The target is a DUF3568 family protein from Methylobacillus sp. MM3.

Target sequence: MPLGVTALGVGGSTAVSHTLNGITYRTFTASSGKVKHAALAALNRMEIKIVSTTKQDKTEILNATASGRTIQVQLEPLTSNTTRMRVTATNGGLIYDSATATEIILQTERMMEGSA

Starting nanobody (both chains are numbered sequentially): QVQLQESGGGLVQPGGSLRLSCAASGFTSSNYVMGWFRQAPGKEREFVAASDPSLGTTNYADSVKGRFTISTDNAKNTVYLQMNSLNSGDTAVYYCAAREYYLRGGLTTPLPVYWGQGTQVTVSS

Co-folded model of the target and the binder:
């Protein structure tokens, strides 16, 4: 079994998103507040409605819905300038939709680039 | 370990109604999502409706909005699908689906989806 697949692919600081067990992640070199504002803009552009927001320890959790999708976005500050974004999207809470989760991360990245 | 038993399928005329039921047993958690999928011959299984108590929401496929209503009886671990204004496009095997989840600081831990054996709904004149 190659040891590097899971360890190298999980949540690194690269620009590349990664999907493991239906969770898509990306680490941004930015504060959690900045990533949150970009994520909210991305969700709004995609017509995804926020249902609730909670915070556990330092991780902020956005719960949202769109067109039969249940979406959760987690924003975990790793340092003051590094934030891990984790996204899940499912059909009604049941079946994972990794394409939607990936698109949310890509749109967040685009919003981050636009605000430099 | 989770077992799902659908009932209520049958033959109905266009414009008619049916109510499907799915009784669940074997849950190890009080936190679960239940819902319905359907599969017509030669097509992929598609989402119909689900009730997600973690968000307090219900979700419907666009093709059934306004015609189908999902509801639950938590005392019986049972989910229902009221199907009104049925048309030929609703003909399919309807499958109950369920997934347990754990909440840890607001985070959802993914667990496997369980499926029932399905109940046939046929809409024909």

All structures here are predicted, and every effect comes from a model's rating of the interface rather than a measurement.

## Step 1

The nanobody's Val33 lies against target Gly93 and Leu94, its Leu107 against Gln74, and its Pro110 against Tyr96. What do V33I, L107I and P110R do together?

Predicted affinity rises sharply, and this becomes the current lead. Ile33 keeps the same partners, while Ile107 adds target Ile61. Arg110 stays against Tyr96 and hydrogen-bonds to the Gly93 backbone, a bond the nanobody's Arg99 gives up. Fuller packing and arginine's long reach may both help, but their shares cannot be separated.

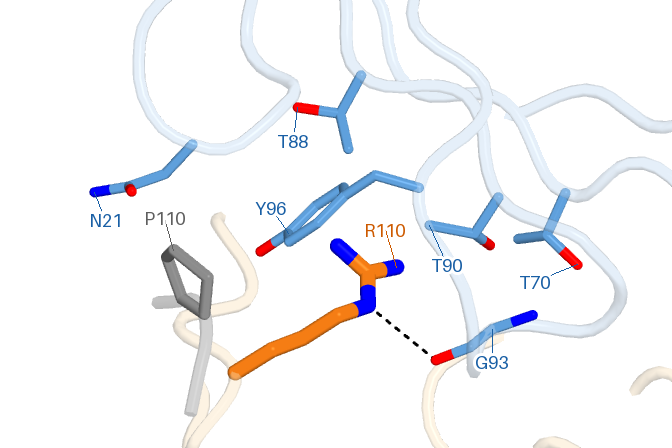
P110R near target Thr90, Gly93 and Tyr96, with the old side chain gray, the new one orange and target residues blue. Only one of the repeated predictions is pictured each time, with dashes for its possible hydrogen bonds; the text follows the consensus of the predictions, so the two can differ.

## Step 2

In CDR3, Arg99 now rests on target Leu94 and hydrogen-bonds to its backbone. How does R99H compare?

It is strongly disfavored by the calculation, which finds no reliable placement for the nanobody. Histidine is shorter and usually uncharged, so it probably cannot supply both the bond and the packing. Arg99 stays.

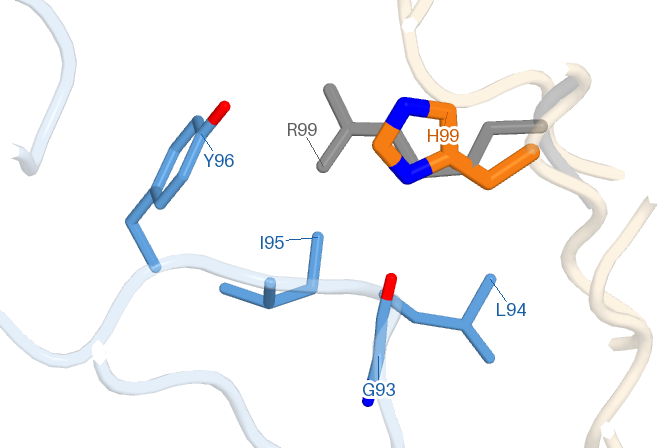
R99H laid onto the earlier pose, beside target Gly93, Leu94, Ile95 and Tyr96.

## Step 3

Asn59 in CDR2 contacts target Gly68 and Gly92 and hydrogen-bonds to Thr70. What follows from N59I?

Predicted affinity is higher, so Ile59 joins the lead. It loses the hydrogen bond but still covers both glycines. Lacking side chains, glycines leave exposed backbone that a nonpolar group can lie against, which may be worth more here than the bond.

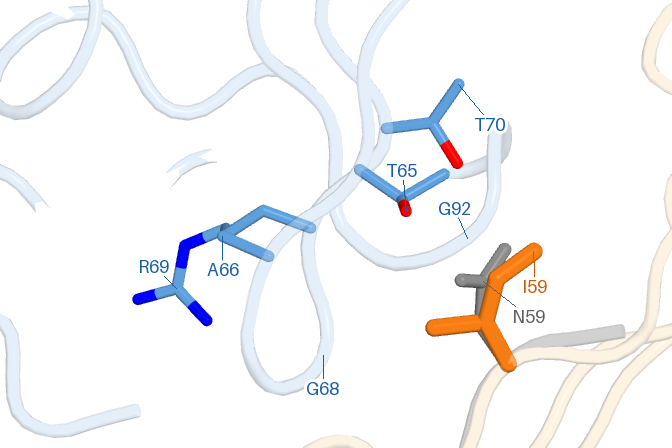
N59I near target Gly68, Thr70 and Gly92.

## Step 4

Ile33 sits on target Gly93 and Leu94, Ala97 grazes Leu94, and Val113 meets Ile95. What happens with I33Y, A97I and V113K?

The variant is far less likely to bind, by the model, and is dropped without a trustworthy pose. Two larger side chains may crowd Leu94, and lysine brings charge beside nonpolar Ile95. Any of the three could be responsible.

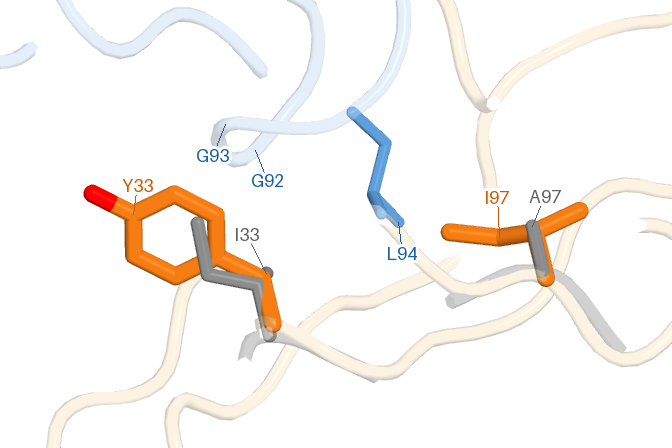
I33Y and A97I laid onto the earlier pose, near target Gly92, Gly93 and Leu94.

## Step 5

Arg104 has no stable target contact, Gly105 brushes target Gln56 and Ile61, and Ile107 lies against Ile61 and Gln74. How do R104K, G105K and I107P fare?

Predicted affinity falls steeply, and the lead stands. The lysines make only glancing contacts, and Pro107 leaves its site to graze target Ile23 and Arg86. The nanobody's Gly106 loses its backbone hydrogen bond to target Gln72, and Arg99 shifts from Leu94 to Gly93. Adding a proline while removing a flexible glycine plausibly reshapes CDR3.

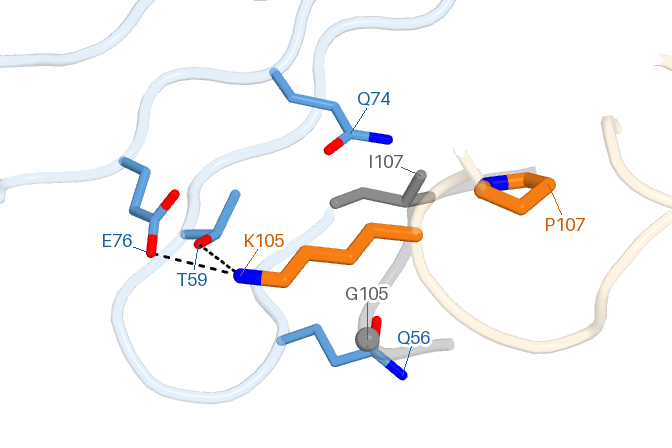
I107P and G105K, with the old binder laid onto the new pose, near target Gln56, Thr59, Gln74 and Glu76.

## Step 6

Gly35 lightly touches target Leu94, while Ile107 rests on Ile61 and Gln74. What is the effect of G35R with I107F?

The pair is far inferior by the score and is discarded, with no dependable complex to inspect. Arginine may be too large and charged for the space beside Leu94, though the ring at 107 could also fit poorly.

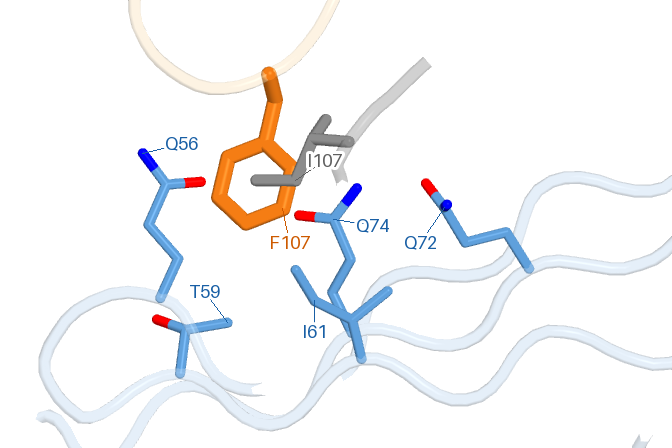
I107F laid onto the earlier pose, near target Ile61, Gln72 and Gln74.

## Step 7

Ile59 covers target Gly68 and Gly92, and Arg104 has no regular partner. Where do I59N and R104Y take the design?

Predicted affinity is much lower, so neither is kept. Asn59 regains its bond to target Thr70 but leaves the glycines, and Tyr104 finds no steady contact. The nanobody's Leu55 also loses Thr70, and Arg110 loses its bond to Gly93. Reversing step 3 probably explains part of this, although the larger drop suggests that Tyr104 may contribute.

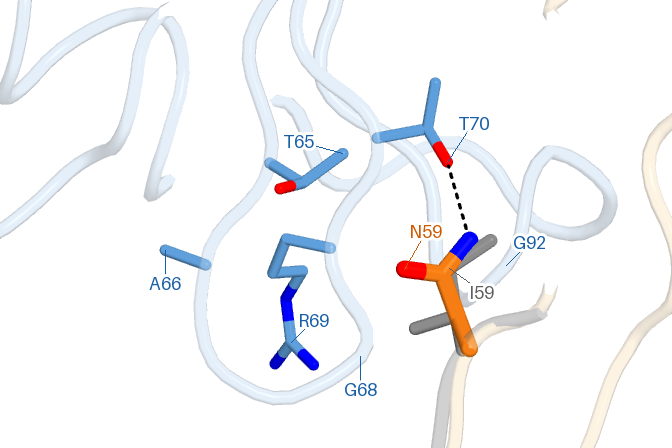
I59N near target Gly68, Thr70 and Gly92.

## Step 8

Leu55 contacts target Asn63 and Thr70, and Thr108 skims Gln72. What do L55F and T108I change?

The calculation favors the pair, and both enter the lead. Phe55 keeps leucine's partners and adds target Ile71, while Ile59 now reaches Thr70. Ile108 still only skims Gln72. A broad ring lying across the target's strands is the likelier explanation, but neither mutation is tested alone.

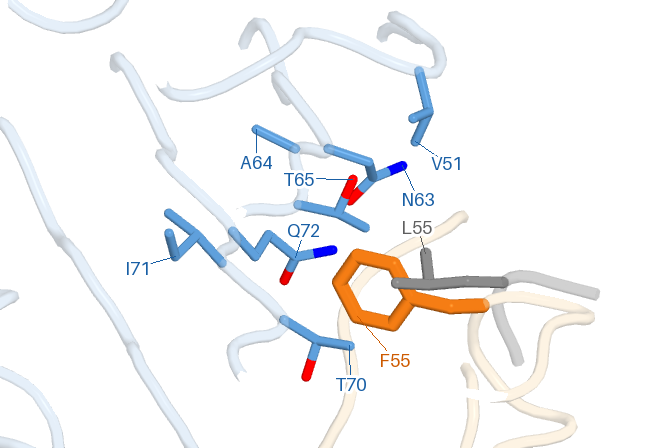
L55F near target Asn63, Thr70 and Ile71.

## Step 9

Ser54 makes no lasting target contact, and Ala97 now sits against target Leu94. What comes of S54A and A97V?

Predicted affinity falls, leaving the lead unchanged. Val97 still meets Leu94 and Ala54 has no steady partner, but neighboring Phe55 loses target Asn63, Thr70 and Ile71. Ser54 may help hold CDR2 in a shape that presents the ring.

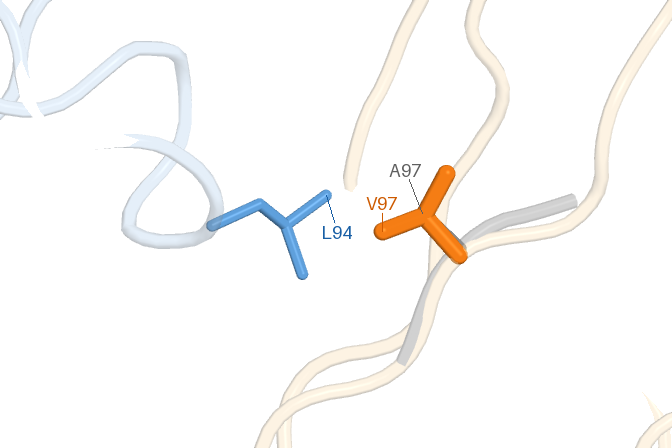
A97V beside target Leu94.

## Step 10

Gly35 grazes target Leu94, Asp52 grazes Thr70, Gly92 and Gly93, and Ile107 contacts Ile61 and Gln74. How does the model rate G35P, D52N and I107L?

It rates the variant much less likely to bind and cannot place it with confidence, so the lead stays. Proline could distort the strand carrying position 35, and Asn52 removes a charge near the interface. Leu107 is compatible with a bound pose in the starting design, making it a weaker suspect.

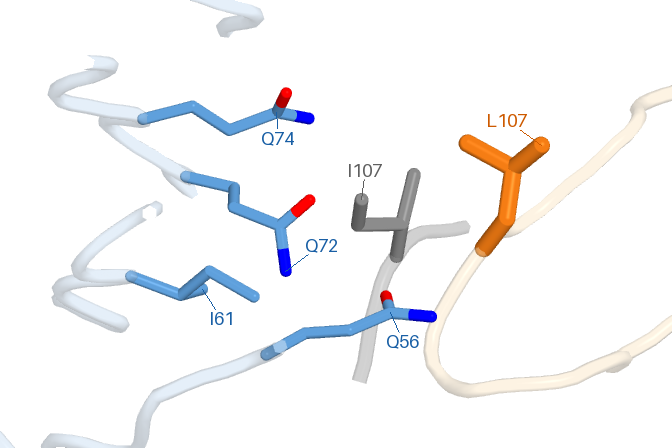
I107L laid onto the earlier pose, near target Ile61, Gln72 and Gln74.

## Step 11

Ser30 has no consistent target contact, and Arg104 now just reaches target Gln56. What do S30D and R104V do?

Predicted affinity is about the same, and neither is adopted. Asp30 remains without a partner, and Val104 brushes Gln56. Both positions seem peripheral enough to tolerate these changes in charge.

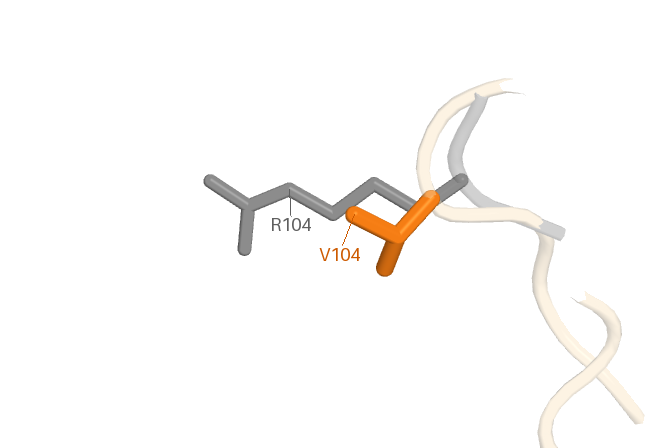
R104V, with no target residue close enough to be drawn.

## Step 12

Asp52 lies lightly on target Thr70, Gly92 and Gly93, Ile107 meets Ile61 and Gln74, and Ile108 skims Gln72. What results from D52N, I107D and I108L?

The set is heavily disfavored by the calculation, yields no credible pose and is left behind. Aspartate at 107 would put a charge near nonpolar Ile61. D52N also appears in step 10, so it may contribute to both losses, though it is never isolated.

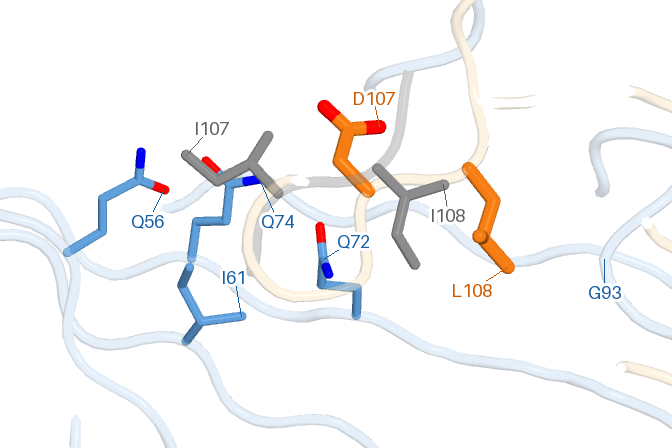
I107D and I108L near target Ile61, Gln72 and Gln74.

## Step 13

Ser29 makes no stable target contact, and Ala97 rests on target Leu94. How does S29T combined with A97V perform?

It is level with the current lead by the score and is not carried forward. Thr29 gains no steady partner, and Val97 stays on Leu94. Valine seems to fit here, which points to S54A as the likelier cause of the loss in step 9.

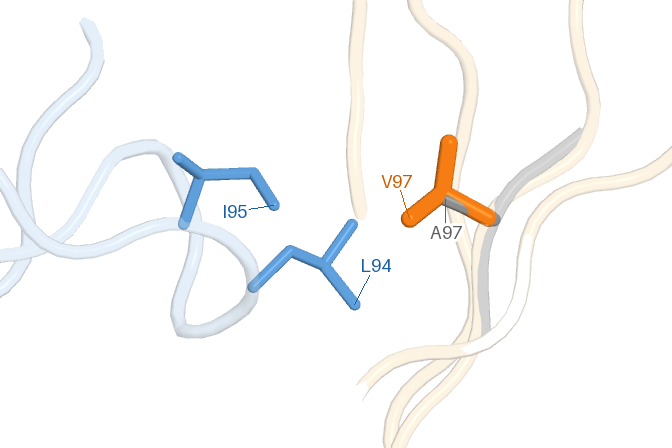
A97V near target Leu94 and Ile95.

## Step 14

Ile59 covers target Gly68, Thr70 and Gly92, Arg99 bonds to and rests on Leu94, and Gly105 brushes Gln56 and Ile61. What happens with I59S, R99H and G105L?

Predicted affinity drops greatly, no convincing pose emerges, and the lead holds. R99H has this effect alone in step 2 and may suffice here, so little can be concluded about the other two mutations.

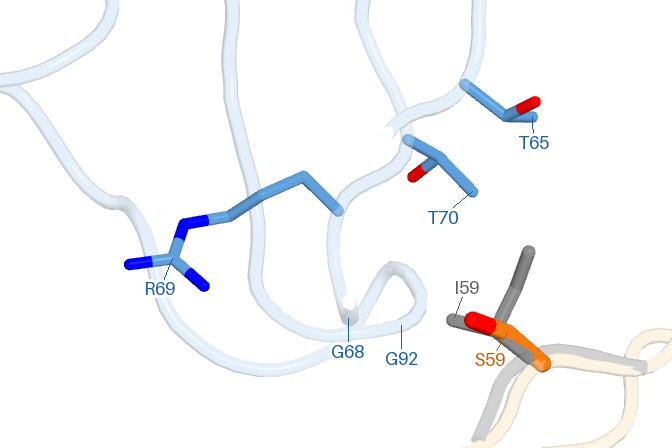
I59S laid onto the earlier pose, near target Gly68, Thr70 and Gly92.

## Step 15

Ile107 lies against target Ile61 and Gln74. What does I107V do?

Predicted affinity is essentially unchanged, and Ile107 is retained. Valine, one carbon smaller, keeps Gln74 but no longer packs against Ile61, suggesting that this contact adds little.

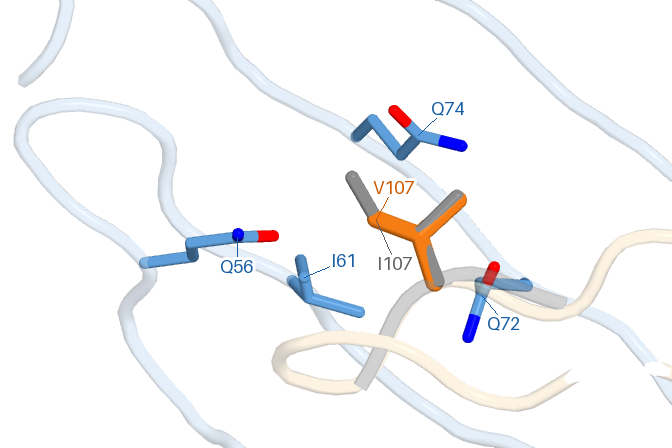
I107V near target Ile61, Gln72 and Gln74.

## What the predictions favor

The best design is the lead from step 8, carrying V33I, L55F, N59I, L107I, T108I and P110R. Its interface is confidently modelled, and its predicted affinity is far higher than at the start.

Final sequence: QVQLQESGGGLVQPGGSLRLSCAASGFTSSNYIMGWFRQAPGKEREFVAASDPSFGTTIYADSVKGRFTISTDNAKNTVYLQMNSLNSGDTAVYYCAAREYYLRGGIITRLPVYWGQGTQVTVSS

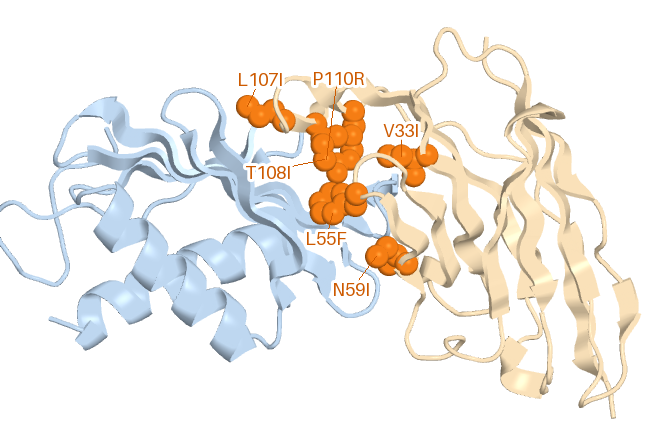
The final complex, with the target pale blue, the nanobody pale orange and side chains that differ from the start as orange spheres.

The predictions favor nonpolar cover for the target's stretch from Asn91 to Ile95, supplied by the nanobody's Ile33, Phe37, Phe47, Ala50, Trp115 and a small residue at 97. Two arginines add hydrogen bonds to the backbone there: Arg99 to target Leu94, and Arg110 to Gly93 while lying against Thr90 and Tyr96. Of these, Arg99 has the direct evidence, since histidine cannot replace it.

In CDR2, the calculation prefers isoleucine to asparagine at 59, over target Gly68, Thr70 and Gly92. It also appears to favor an aromatic ring at 55, across Asn63, Thr70 and Ile71. In CDR3, isoleucine or valine suits position 107 beside target Gln74, with neighboring Gly106 bonding through its backbone to Gln72. Nanobody positions 29, 30 and 104 accept some changes without benefit.

The clearest mutation to avoid is R99H. With less certainty, because they come in combinations, the predictions also argue against bulk or charge around target Leu94 and Ile95, proline, aspartate or phenylalanine at nanobody position 107, and replacing the nanobody's Gly35, Asp52, Ser54 or Gly105.